The target was an esterase from Turicimonas.

Target sequence: MFSDRGLLMNSTTIYIHGFLSSPYSNKGKILEQRHLQRGIPFIAPEIFVGPKKAAEIIIAAVDQVQTDDFCFIGSSLGGFYATWAAEKFSRKAVLLNPAVRPWLFMEDKVGVHYVEQTGDKIVVYPEYEEELKALAVNSLKAPSNYLTILGDKDEVLNWHDGEEFYHGTNVKIVHGADHRLSGFDSLADDVMNFLHGRISR

Starting nanobody (VHH), numbered sequentially rather than by an antibody scheme: EVQLVESGGGVVQPGGSLRLSCAASGFTISSYVMYWYRQAAGIERELIASIIGERYIDYVDSVKGRFTISRDNSENTMYLQMNSLRAEDTGLYYCATDDDRGGRLKDVWGQGTLVTVSS

All structures and outcomes here were computed, and none was tested experimentally.

## Round 1: R55K

The first edit replaced R55 in CDR2 of the binder, which formed a salt bridge with E107 on a target helix, with lysine. With R55K in place, the binder was predicted to outperform the starting design, and it became the template for further edits.

K55 kept the positive charge but only grazed target E107. The contacts did not explain the gain, although it suggested that arginine itself was not required.

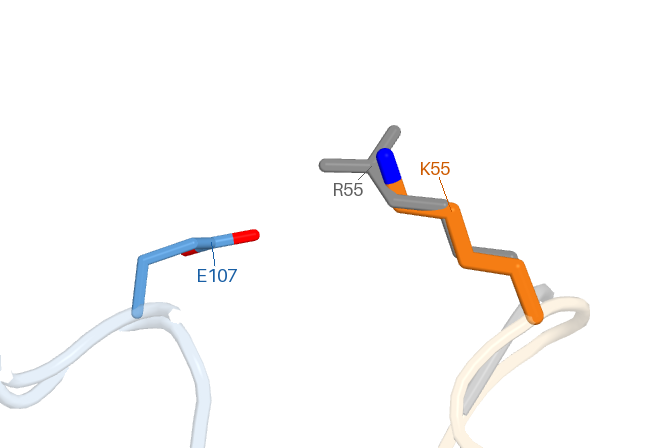
R55K, with the old side chain in gray, the new one in orange and target E107 in blue. Dashes in these pictures mark polar contacts in a single prediction; the discussion ignores those that don't recur across predictions.

## Round 2: Y56I

Y56 in CDR2 hydrogen-bonded to target E107 and lay against target E107, V110 and P126. Under the Y56I variant, the modelled interaction with the target was strongly disfavoured, and the template kept its tyrosine.

The variant could not be placed reliably on the target. Isoleucine has neither the broad ring nor the hydroxyl of tyrosine, so it probably could not span this partly polar, partly nonpolar patch.

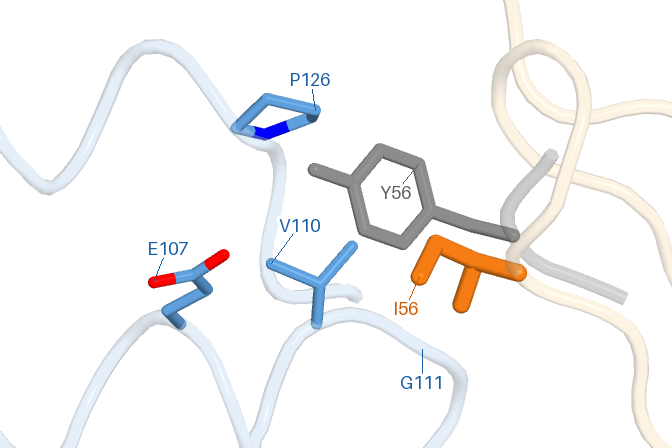
Y56I beside target E107, V110, G111 and P126.

## Round 3: G103P

G103 in CDR3, which had no consistent contact with the target, was changed to proline. With G103P, the predicted complex seemed more tightly bound, and the template became R55K/G103P.

P103 made no lasting contact either, so any benefit was presumably indirect. Proline restricts a backbone that glycine leaves flexible, and it may have held CDR3 in a shape suited to binding.

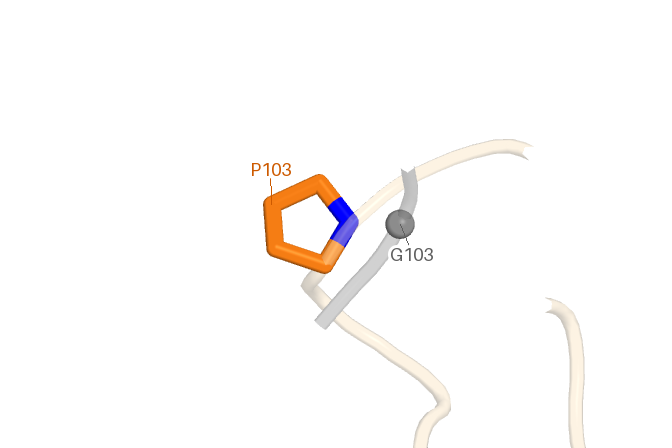
G103P, with no target residue near enough to be drawn.

## Round 4: I52V

I52 in CDR2 nestled against target V110, G111, Y125 and P126, and valine shortened it by one carbon. Per the model, I52V probably impaired recognition of the target, so it was dropped.

V52 still reached target V110 and Y125, but no longer G111 or P126. The template's salt bridge from binder K55 to target E107, present by this stage, also disappeared, as did the packing of binder Y56 against that glutamate. The full length of isoleucine seemed to help seat the surrounding loop.

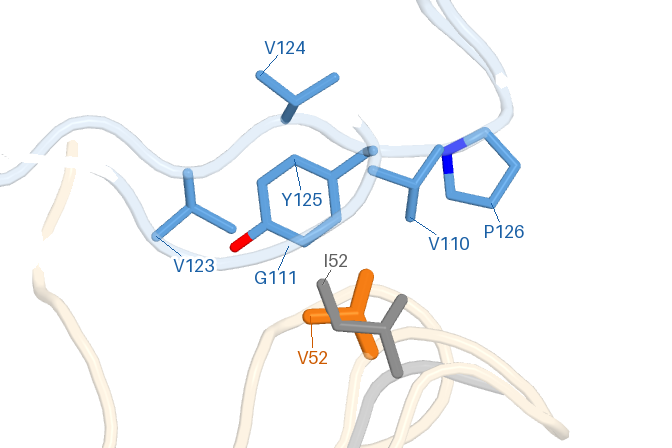
I52V among target V110, G111, V123, V124, Y125 and P126.

## Round 5: V33W

V33 in CDR1 rested on target V123 and Y125, and the edit put tryptophan there. The predicted effect of V33W on binding was strongly negative, and the template stayed as it was.

No dependable binding arrangement emerged. The likely reason was crowding: valine already sat close to the target strand carrying V123, leaving little room for an indole ring.

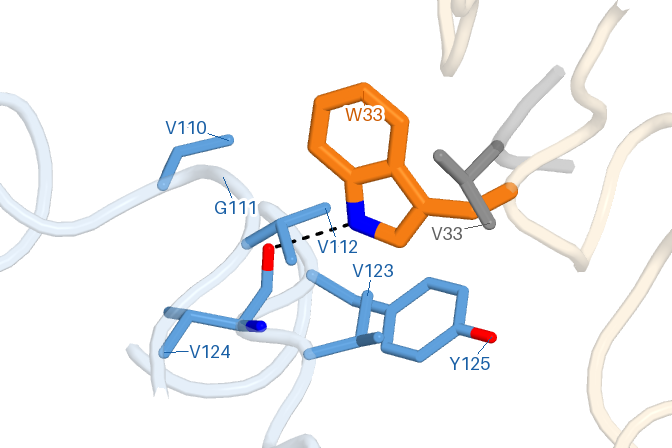
V33W with target V110 to V112 and V123 to Y125.

## Round 6: D98N

D98 in CDR3 made only glancing contact with target K121 and Y125 in the template. Asparagine removed its charge while keeping its size. On this prediction, D98N left binding about the same, and it was not carried forward.

N98 brushed target K121 and V123. Although D98 had formed a salt bridge with target K121 in the starting design, this template lacked it, which may be why the charge was dispensable here.

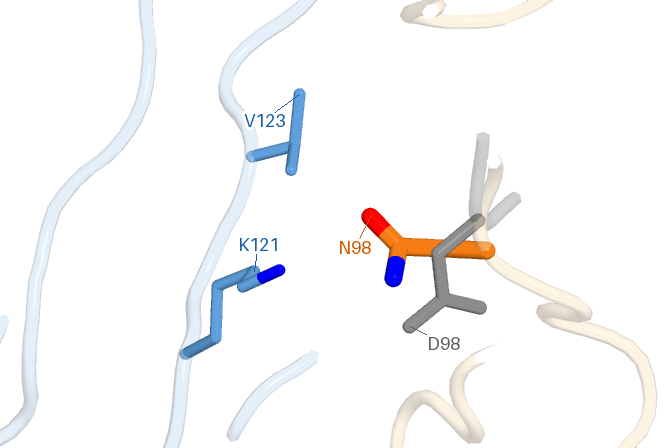
D98N near target K121 and V123.

## Round 7: K55A

This edit trimmed binder K55, then salt-bridged to target E107, to alanine. With K55A in place, the binder was predicted to underperform the template, so lysine stayed.

A55 had no stable contact with the target, and neighbouring Y56 stopped leaning on target E107. Since arginine and lysine could both pair with that glutamate, a long, positive side chain probably helped hold CDR2 against the helix.

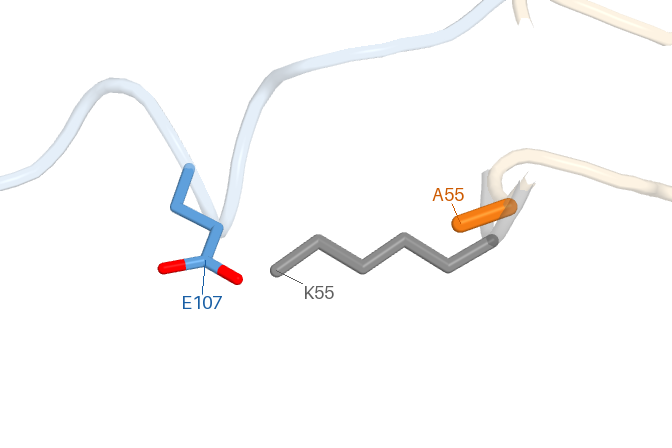
K55A opposite target E107.

## Round 8: I52K

Lysine replaced binder I52, whose hydrocarbon side chain lay among target V110, G111, Y125 and P126. Under the I52K variant, interaction with the target was predicted to be heavily disfavoured, and the edit was discarded.

The binder's position was too uncertain to assign new contacts. Burying a charge in this largely nonpolar patch would be costly, which could explain why lysine fared so poorly when the smaller but still hydrophobic valine had caused a milder loss.

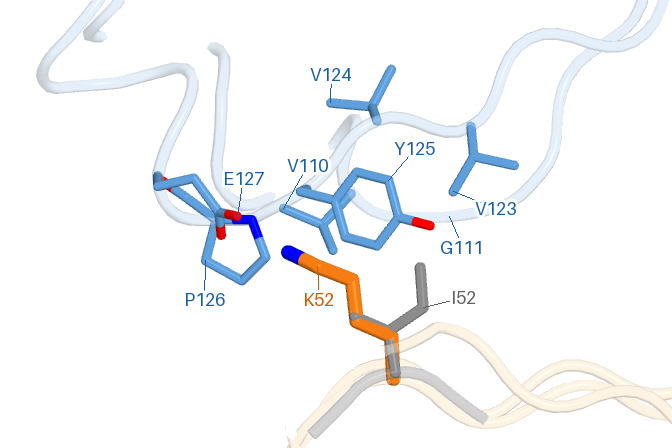
I52K laid onto the earlier design's pose, with target V110, G111 and V123 to E127.

## Round 9: Y35F

Y35 in CDR1 lay against target V112 and K121 and hydrogen-bonded to the latter. Phenylalanine removed only its hydroxyl. With Y35F, the modelled complex seemed more loosely bound, and the template retained tyrosine.

F35 preserved the packing against both target residues but could not make the hydrogen bond. This pointed fairly directly to the bond with target K121 as a useful part of the interface.

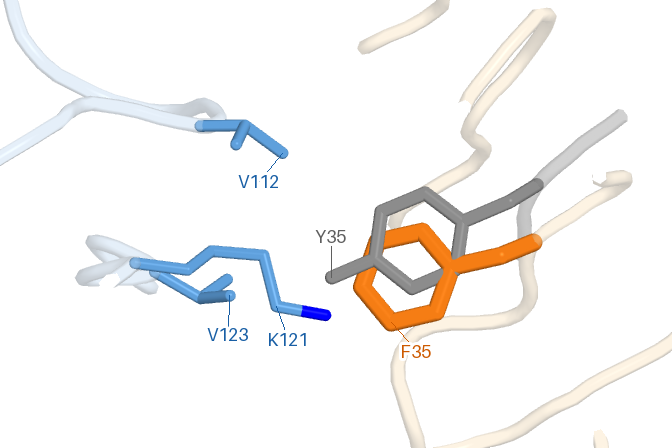
Y35F alongside target V112, K121 and V123.

## Round 10: D100Q

D100 in CDR3, linked to K53 on a target helix by a backbone hydrogen bond, became the longer, uncharged glutamine. Per the model, D100Q probably left recognition of the target intact, and the template did not change.

Q100 kept the backbone bond and added both a hydrogen bond and packing with target Y125. These brought no net gain, perhaps because they only offset the loss of a negative charge near target K53.

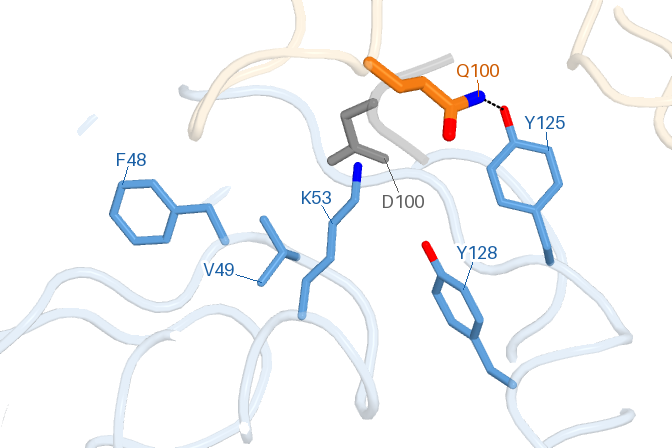
D100Q with target F48, V49, K53, Y125 and Y128.

## Round 11: Y56V

Valine replaced binder Y56, whose ring covered target E107, V110 and P126 in this template. The computed effect of Y56V on binding was negative, and the edit was set aside.

V56 made no persistent contact. The salt bridge from binder K55 to target E107 was lost too, along with the packing of binder Y35 against target K121. Like isoleucine, valine appeared unable to replace the ring's reach. The contacts did not explain why its penalty was smaller, and the two edits were made on different templates.

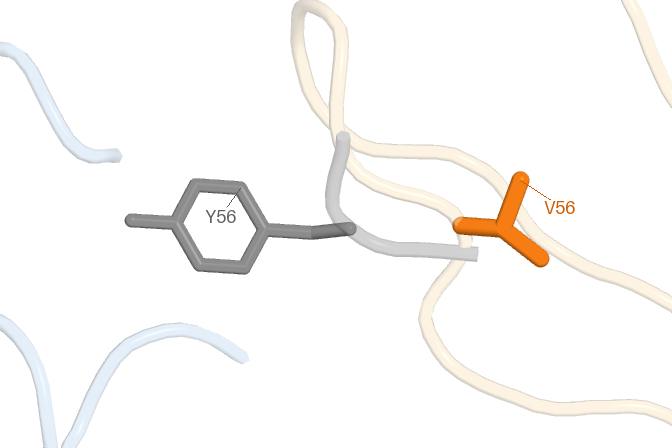
Y56V, with the old binder laid onto the new pose and no target residue close enough to draw.

## Round 12: D100S

Binder D100, with its backbone hydrogen bond to target K53, was changed to the small, polar serine. On this prediction, D100S made binding weaker, so aspartate remained.

S100 lost that bond and only skimmed target K53, V123, Y125 and Y128. In CDR2, I52 also came away from target V110 and Y125. Serine may have been too small to support the loop position that aspartate and glutamine allowed.

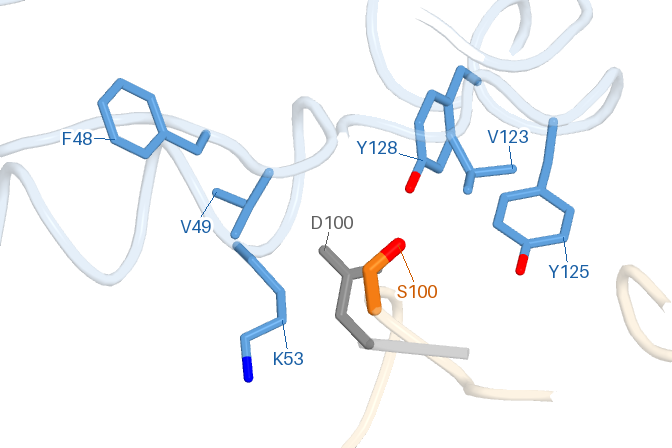
D100S among target F48, V49, K53, V123, Y125 and Y128.

## Round 13: D100G

Glycine removed the side chain of binder D100 altogether, at the site of the backbone bond to target K53. With D100G in place, the binder was predicted to underperform the template by a wide margin, and the edit was not kept.

G100 held no regular contact with the target, and binder Y35 lost its hydrogen bond to target K121. Charge loss alone could not account for this, because glutamine had been tolerated. More likely, a side chain of sufficient size steadied CDR3, and glycine loosened it further than serine had.

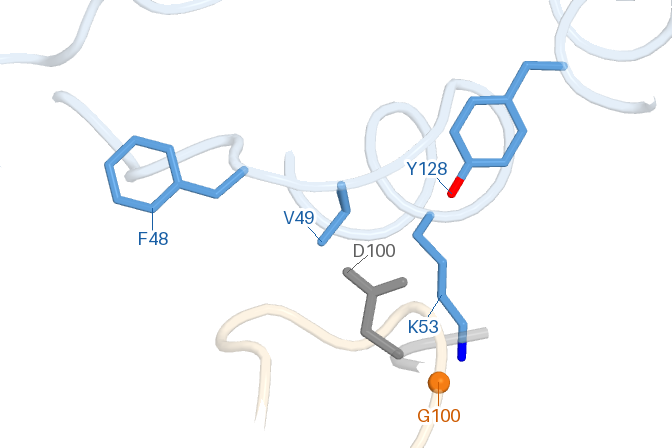
D100G near target F48, V49, K53 and Y128.

## Round 14: D99S

D99 in CDR3, which lightly touched target Y125, became serine. With D99S, the predicted complex seemed about as tightly bound as before, and the template was left alone.

S99 did not engage the target consistently. Binder P103 gained contact with target V49, while binder D100 lost its backbone bond to target K53. The loop appeared to trade one interaction for another of similar value.

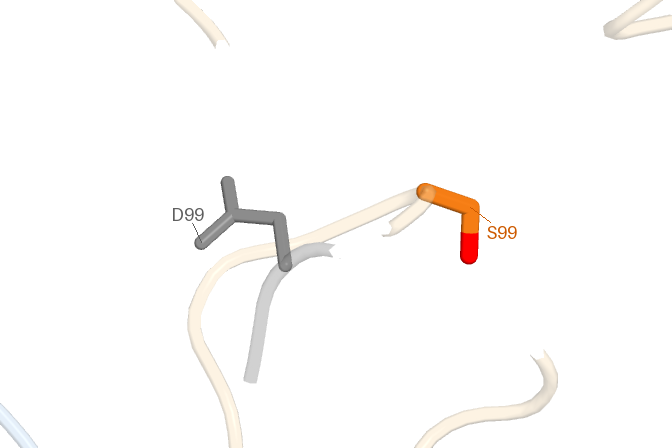
D99S, with the old binder laid onto the new pose and no target residue within drawing range.

## Round 15: Y32K

Y32 in CDR1 had only marginal contact with target Y125, and the edit exchanged it for lysine. With Y32K, the modelled complex seemed more tightly bound, and the edit joined the template.

K32 remained just as marginal against target Y125, so its own contacts did not explain the improvement. An indirect effect on the nearby, aspartate-rich CDR3 was possible but unproven.

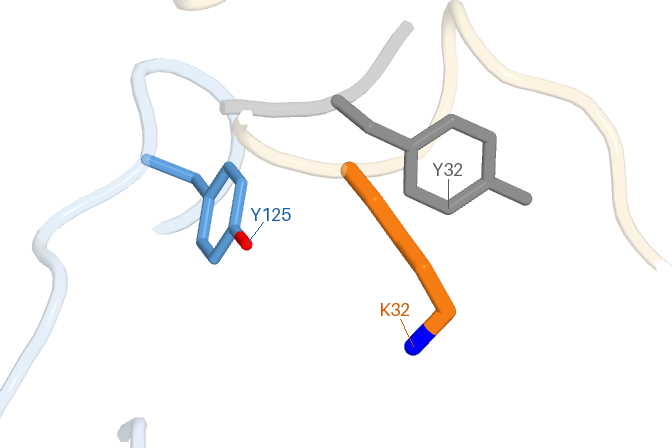
Y32K next to target Y125.

## The best design and what the predictions favoured

The best design was Y32K/R55K/G103P, which ranked far above the start and had a confidently predicted interface.

Final sequence: EVQLVESGGGVVQPGGSLRLSCAASGFTISSKVMYWYRQAAGIERELIASIIGEKYIDYVDSVKGRFTISRDNSENTMYLQMNSLRAEDTGLYYCATDDDRGPRLKDVWGQGTLVTVSS

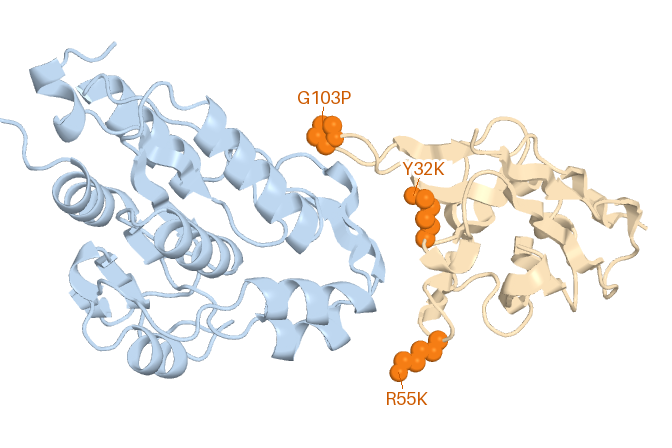
The whole final complex, with the target in pale blue, the binder in pale orange and the Y32K/R55K/G103P side chains as orange spheres.

In this model, CDR3 met the target largely through complementary charges. Binder D98 and D107 formed salt bridges with target K121, binder D100 with target K53, and binder R104 with target E46 and D120. Binder R104 also lay against target F48, and binder L105 against target K121. Binder positions 104, 105 and 107 were never edited, so their importance remained untested.

The predictions favoured a closely fitted hydrophobic centre over target V110 to V112 and V123 to P126. On the binder, that meant a compact valine at 33 and isoleucine at 52, flanked by tyrosines: Y35 for its hydrogen bond to target K121, and Y56 for its reach across target E107, V110 and P126. Around that centre, they favoured lysine at binder position 55, facing target E107, and aspartate or glutamine at 100, near target K53. Binder P103 and K32 helped with little direct contact, while positions 98 and 99 each tolerated a neutral polar replacement before K32 was added.

The binder changes to avoid, on these predictions, were great bulk at 33, a positive charge or shorter side chain at 52, loss of the hydroxyl at 35, branched aliphatic residues at 56, and very small residues at 55 or 100.